# Single edits to a minibinder against the ribonuclease P protein component

The target was the ribonuclease P protein component from Oxalobacteraceae.

Target sequence: MPGEGSHDFARARRILKTDEFSSVFRLRPTQKSAHFVLYTRPSPLPHARLGIVAAKRFAPRAVTRNTIKRVTRELFRTNQIVAVDCIVRLARPVNTKAGPATNSALKRLLHAELSRLLGSQHPDAQRPRRPAPPAPVPTPPTP

Starting binder sequence: SLEFYKKAMKANGLSDEQIDFAADNFKAGKSADDISEEFLKKYGNEELYAIAEIPLQLLEDEQQ

The predicted pose of the binder on its target:
């Protein structure tokens, strides 16, 4: 059954499908590139999930925004990623209304930056991390 | 749904007023982009802006 693309896409789009046990979604910037910020949190599922945010003020043309989403989804689908929820957010202008909506320079920029951001979540790029112990709460006894 | 995204906004430090502003405008049919720009104009904090923008953009994408 070659439903691979459609099933992966649907699961990747349900970043907050979401759950009353983690009724709180906390966004922590994990990695940045020249134009993007990657936010992650542990996934409640045994696989990664993807959300993409490309605001019109940073990419005014819909063709540009759709290109960003398409490249991100392809890289997400083709890379091995630990079980984290990933939000890829465009945070700087990549072009203007005056220039072309897409060109080869933009596509190279997207592939370079997004590959690095998503690649930072590859198991080989994740250093073994000791679980952080709960920080001791410095609560002196009430007098 | 919108309620889950409102909880996400609160967990990330938005006040109830800021959440209501964003949610009420979204219910009124404004795009996530327009709401985010008005949020920035009204509250003037880039960090809060990103926090409000992300849930709204994701919710808008889910409804399409």
């Amino acid at each position: 059954m070659p439903g691979e693309g459609s099933h992966d896409f649907a699961r990747a789009r349900r970043i907050l499908k979401t759950d009353e046990f983690s009724s709180v979604f906390r966004l922590r910037p994990t990695q940045k590139s020249a134009h993007f910020v990657l936010y992650t949190r542990p996934s409640p599922l045994p696989h990664a999930r993807l959300g993409i945010v490309a605001a019109k003020r940073f990419a005014p043309r819909a063709v540009t925004r759709n290109t960003i989403k398409r490249v991100t989804r392809e890289l997400f689908r083709t890379n091995q990623i630990v079980a984290v929820d990933c939000i890829v957010r465009l945070a700087r202008p990549v072009n203007t209304k005056a220039g072309p909506a897409t060109n080869s320079a933009l596509k190279r920029l997207l592939h370079a930056e997004l590959s690095r951001l998503l690649g930072s979540q590859h198991p080989d790029a994740q250093r073994p991390r000791r679980p952080a112990p709960p920080a001791p709460v410095p609560t002196p006894p009430t007098p | 749904s919108l309620e889950f995204y409102k909880k996400a906004m609160k967990a990330n430090g938005l006040s109830d007023e800021q959440i209501d502003f964003a949610a009420d405008n979204f219910k009124a049919g404004k795009s996530a982009d327009d709401i985010s720009e008005e949020f920035l104009k009204k509250y003037g904090n880039e960090e809060l802006y990103a926090i409000a923008e992300i849930p709204l953009q994701l919710l808008e994408d889910e409804q399409q």

All structures and binding effects described here were computed, not measured, and would need confirming by experiment.

## E37W

The E37W form of the binder was predicted to grip the target less tightly than the starting design. In helix 3, E37 had only grazed target R57. The mutant could not be placed on the target with confidence, so the cause remained uncertain, although a bulky, neutral ring may have suited the nearby arginine less well than an acid did. The starting sequence remained the working design.

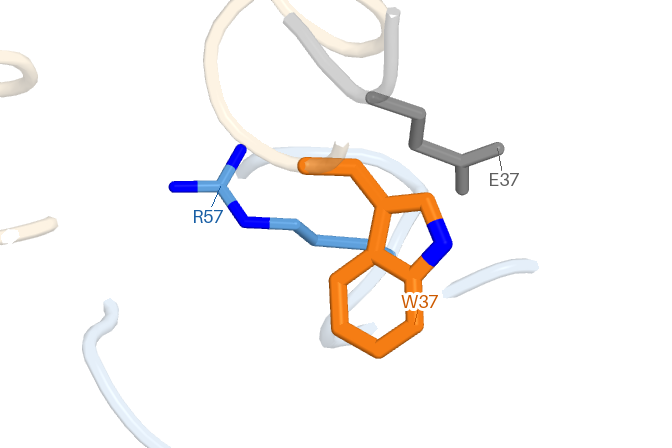
E37W beside target R57, with the old side chain in gray, the new one in orange and the target in blue. Only one of the repeated predictions is pictured each time, with dashes for its possible hydrogen bonds; the description keeps to bonds found in a majority of the models.

## Y5V

Compared with the working design, the binder carrying Y5V showed a large gain in predicted affinity. Y5, in helix 1, had made no consistent contact with the target, whereas V5 rested against target T18. Binder E62 and the backbone of binder S1 also gained hydrogen bonds to T18, and binder A11 met target S23. Removing the large ring probably let helix 1 settle closer to this surface. Y5V was carried forward.

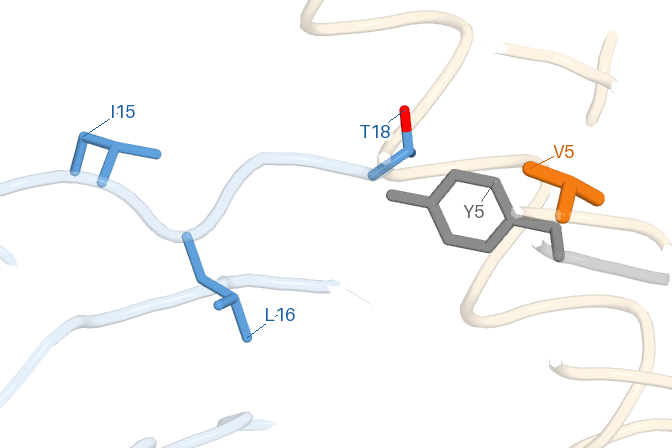
Y5V with target I15, L16 and T18.

## E53L

The E53L mutant was expected to bind less avidly than the working design. In helix 4, E53 had lain against target V53 and formed a salt bridge with target R89. Leucine, which has no charge to pair with arginine, found no lasting partner. The binder shifted, bringing its I51 onto target Y39 while its A8, A11 and N12 lost their packing with target F21, S23 and L27, respectively. This suggested that the salt bridge helped orient the whole binder, and E53 was retained.

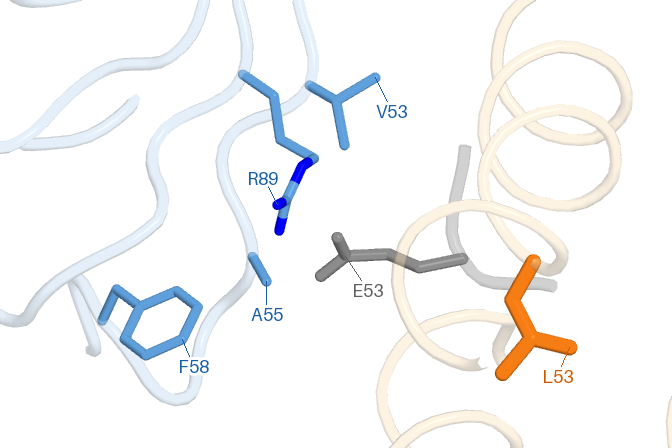
E53L with target V53, A55, F58 and R89.

## N12M

With N12M, computed binding dropped far below that of the working design. N12, in helix 1, had hydrogen-bonded to the backbone of target F25 and L27 and had also leaned on L27. No reliable binding arrangement emerged for the mutant, leaving its contacts unknown. Methionine lacks the amide that lets asparagine pair with exposed backbone, which plausibly accounted for the loss. The edit was discarded.

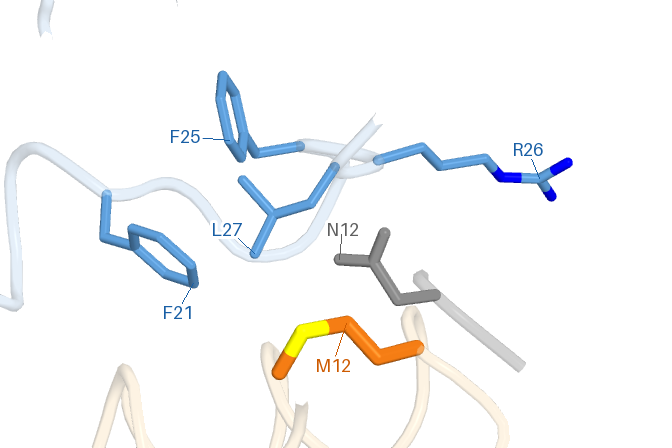
N12M with target F21, F25, R26 and L27.

## S1R

When assessed for binding, the S1R mutant was predicted to bind much less strongly than the working design. The backbone of S1, in the N-terminal loop, had formed a hydrogen bond to target T18, but R1 merely brushed that residue. Binder F4 came against T18 as binder V5 left it, and binder A11 parted from target S23. The long, charged side chain may have disturbed the seating of helix 1. S1 was kept.

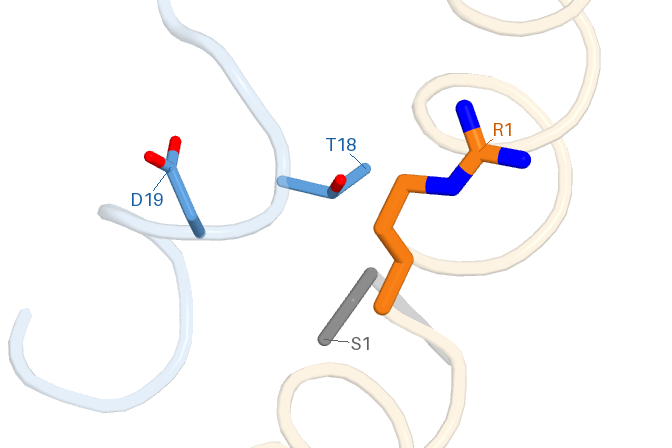
S1R with target T18 and D19.

## D33T

The modelled effect of D33T on binding was strongly detrimental relative to the working design. In helix 3, D33 had both touched target K56 and hydrogen-bonded to its backbone. T33 preserved the packing but lost the hydrogen bond. Threonine's hydroxyl may not have reached as far as the aspartate carboxylate, and packing alone appeared insufficient here. The edit was not adopted.

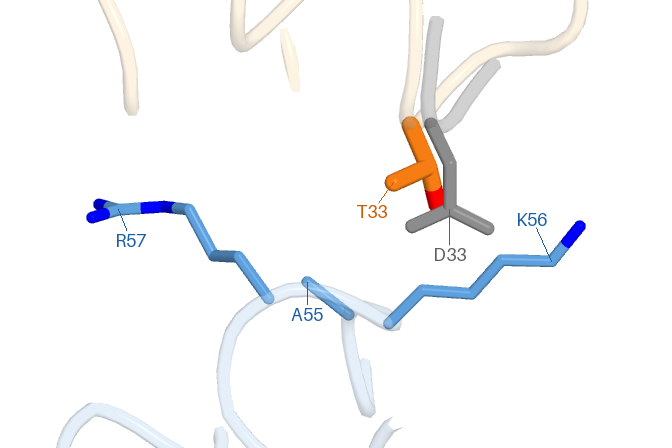
D33T with target A55, K56 and R57.

## P55M

The P55M form was predicted to grip the target far more tightly than the working design. P55, in helix 4, had made only glancing contact with target T18 and F21, while M55 packed against the rings of target F21 and F25. Binder F4 and V5 also reached F21 and binder K7 met target S22, although binder N12 lost its packing with target L27.

A flexible, nonpolar side chain probably suited this aromatic patch, and removing proline may also have steadied the helix. The mutant did not separate these effects. P55M joined Y5V in the working design.

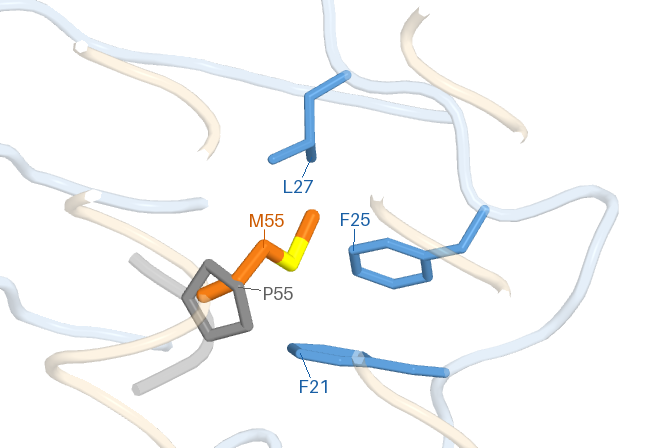
P55M with target F21, F25 and L27.

## A8V

Relative to the working design, the binder carrying A8V showed a loss of predicted affinity. A8, in helix 1, had sat against target F21 and F25. V8 kept F25 but exchanged F21 for target V24. Binder F4 and K7 also moved onto V24, with F4 reaching target S23 as well, while binder V5, K7 and A11 lost contact with target F21, S22 and S23, respectively. The branched side chain seemed too large for the close fit that alanine allowed, and A8 was retained.

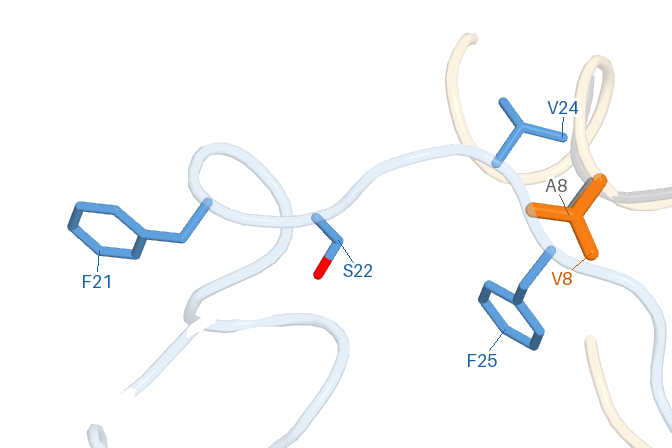
A8V with target F21, S22, V24 and F25.

## A11F

The A11F mutant was expected to bind less avidly than the working design. Further along helix 1, A11 had touched target S23, whereas F11 spread over target V24, F25 and R26. Binder M55 gained contact with target L27, but binder V5 separated from target F21 and binder K7 from target S22. The ring's broader reach apparently came at the expense of the fit earlier in the helix. The working design was unchanged.

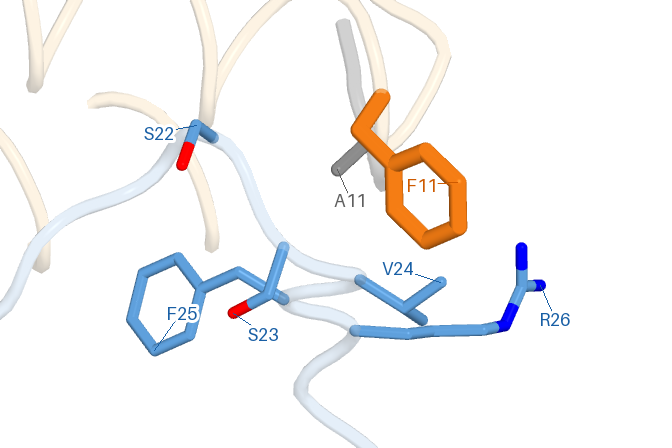
A11F with target S22, S23, V24, F25 and R26.

## V5I

Given V5I, computed binding fell sharply from the level of the working design. V5 had nestled against target T18 and F21, but I5 met target L16 instead. Binder E62 also reached L16, and binder M55 reached target L27. Meanwhile, binder S1 lost its backbone hydrogen bond to target D19, binder K7 left target S22, and binder A8 left target F21. Since tyrosine had also fared much worse than valine, this helix 1 position appeared to have a strict size limit. V5 stayed.

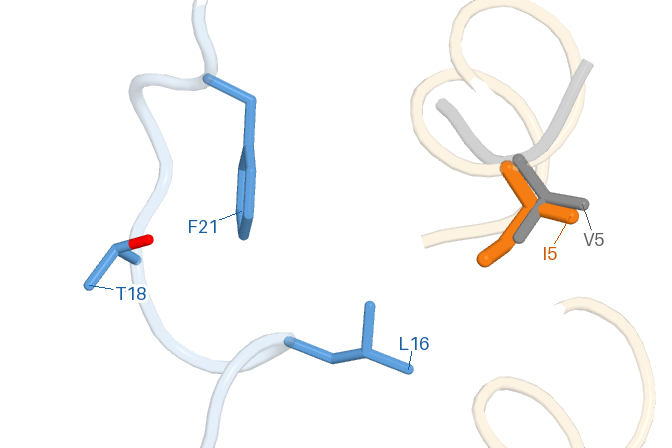
V5I with target L16, T18 and F21.

## F4V

On assessment, the F4V mutant was predicted to bind less strongly than the working design. Near the start of helix 1, V4 touched target D19 and F21 just as F4 had, so its own contacts did not explain the result. The losses lay nearby, in the backbone hydrogen bond from binder S1 to target T18 and in the packing of binder V5 on target F21 and binder K7 on target S22. Valine's branching close to the backbone may have perturbed this turn of the helix. The edit was dropped.

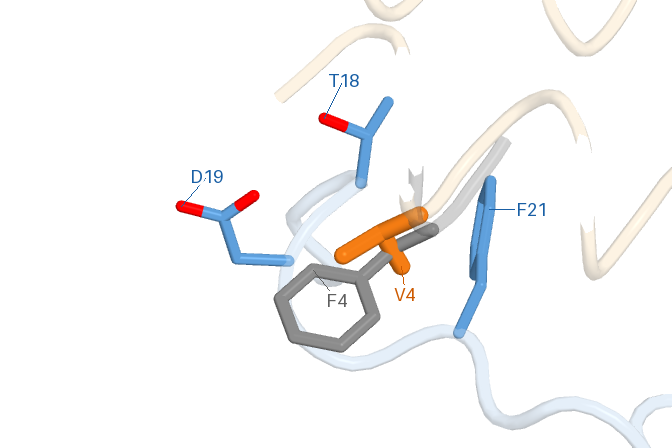
F4V with target T18, D19 and F21.

## D33N

The computed effect of D33N on binding was roughly neutral against the working design. Like the aspartate, N33 in helix 3 lay against target K56 and bonded to its backbone, and it added a hydrogen bond to the backbone of target R57. Taken with D33T, this suggested that hydrogen bonding to the target backbone mattered more than negative charge. The added bond brought no evident gain, and D33 remained.

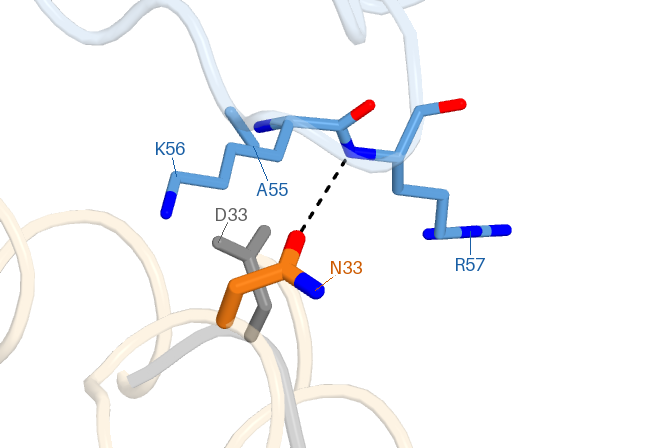
D33N with target A55, K56 and R57.

## A50Y

The A50Y form was predicted to hold the target much less tightly than the working design. At this helix 4 position, both alanine and tyrosine packed against target R89, so the contacts offered no explanation. One possibility was that the large ring crowded R89, the salt-bridge partner of binder E53. A50 was kept.

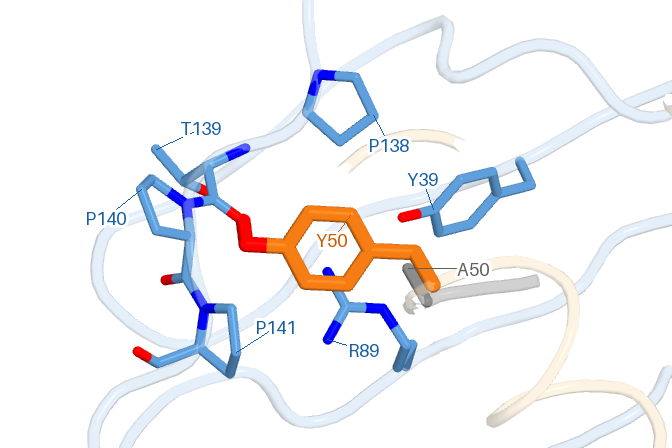
A50Y with target Y39, R89 and the segment from P138 to P141.

## L59F

Compared with the working design, the binder carrying L59F showed lower modelled affinity. L59, in helix 4, had rested on target T18, whereas F59 lay against target L16. Binder F4 and L58 also met L16, and binder M55 met target L27. However, target T18 lost its hydrogen bond with the binder S1 backbone and its packing with binder V5, and binder F4 left target F21. As with V5I, contact with L16 seemed a poor exchange for the fit around T18 and F21. The edit was set aside.

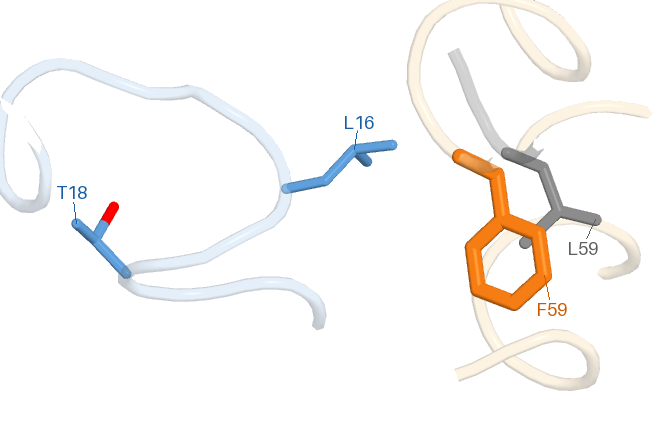
L59F with target L16 and T18.

## I54Y

The I54Y mutant was expected to bind far less avidly than the working design. From helix 4, I54 had fitted among target L27 and the strand residues Y39, V53, I87 and R89. Of these, Y54 kept only V53 and I87, while reaching target F21 and G51 and hydrogen-bonding to the backbone of target I15.

The binder moved on the target, bringing its E37 against target R57, its A50 against target Y39 and its E46 into a salt bridge with target R89. Binder F4 and V5 lost target F21, and binder S1 lost its backbone bond to target D19. Tyrosine was probably too long for the site that isoleucine had filled. I54 was retained.

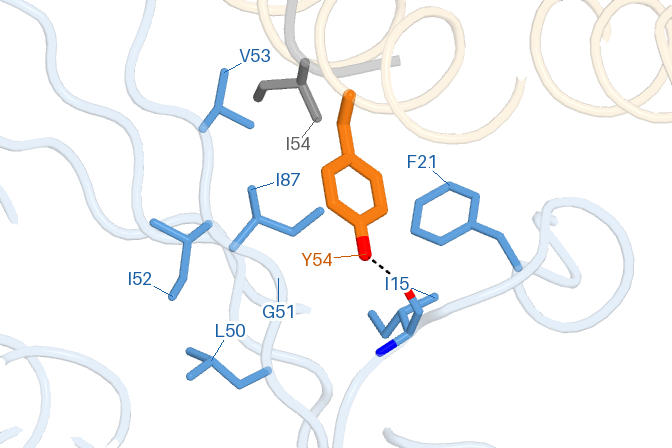
I54Y with target I15, F21, G51, V53 and I87.

## F4A

With F4A, predicted binding stayed about level with the working design. A4, in helix 1, kept contact with target F21 but no longer touched target D19. The aromatic ring therefore appeared dispensable, and the loss with F4V more likely reflected valine's branching or weaker helix preference than its smaller size. The edit was not carried forward.

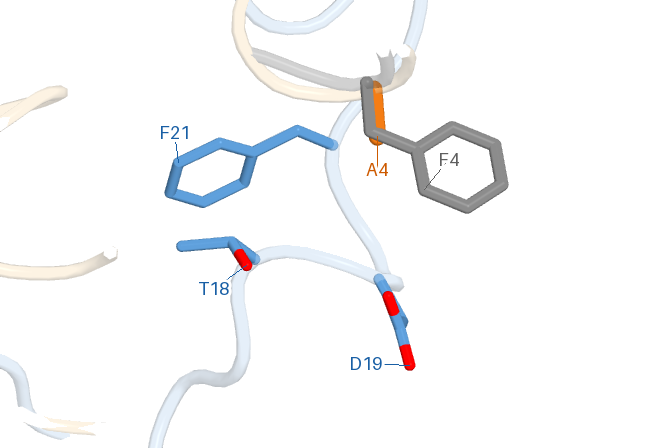
F4A with target T18, D19 and F21.

## Y5V+P55M

The best design overall carried Y5V+P55M. It was predicted to bind far better than the starting design, and its interface was modelled with confidence.

Final binder sequence: SLEFVKKAMKANGLSDEQIDFAADNFKAGKSADDISEEFLKKYGNEELYAIAEIMLQLLEDEQQ

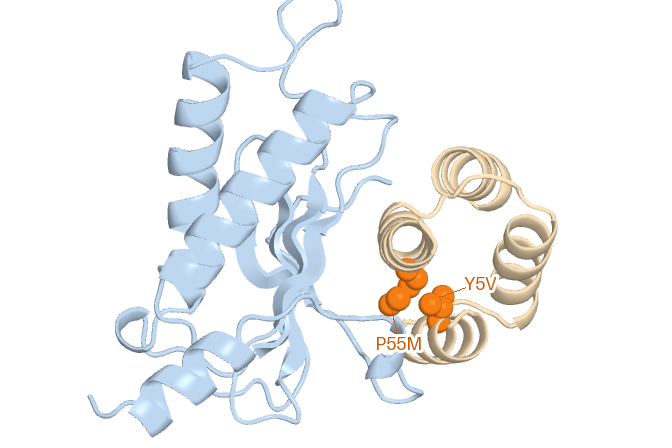
The whole final complex, with the target in pale blue, the binder in pale orange and the Y5V+P55M side chains as orange spheres.

## What the predictions favored

The predictions favored closely fitted nonpolar side chains on binder helices 1 and 4. Isoleucine at position 54 suited the target's strands, methionine at 55 suited target F21 and F25, valine at 5 suited target T18 and F21, and leucine at 59 suited T18. Small residues were preferred at binder positions 1, 8, 11 and 50, while position 4 accepted phenylalanine or alanine more readily than valine.

The favored polar anchors were binder N12 against the backbone of target F25 and L27, aspartate or asparagine at binder position 33 against the backbone of target K56, and binder E53 opposite target R89. Binder Y49, D61 and E62 also made polar contacts, with target R57, K69 and T18 respectively, but were never varied.

The predictions argued against replacing the polar anchors with side chains unable to make the same bonds, against proline at binder position 55, and against tryptophan at 37. They also disfavored adding bulk where the fit was already close, since the new contacts often came with a loss of helix 1 contacts along target T18 to S23.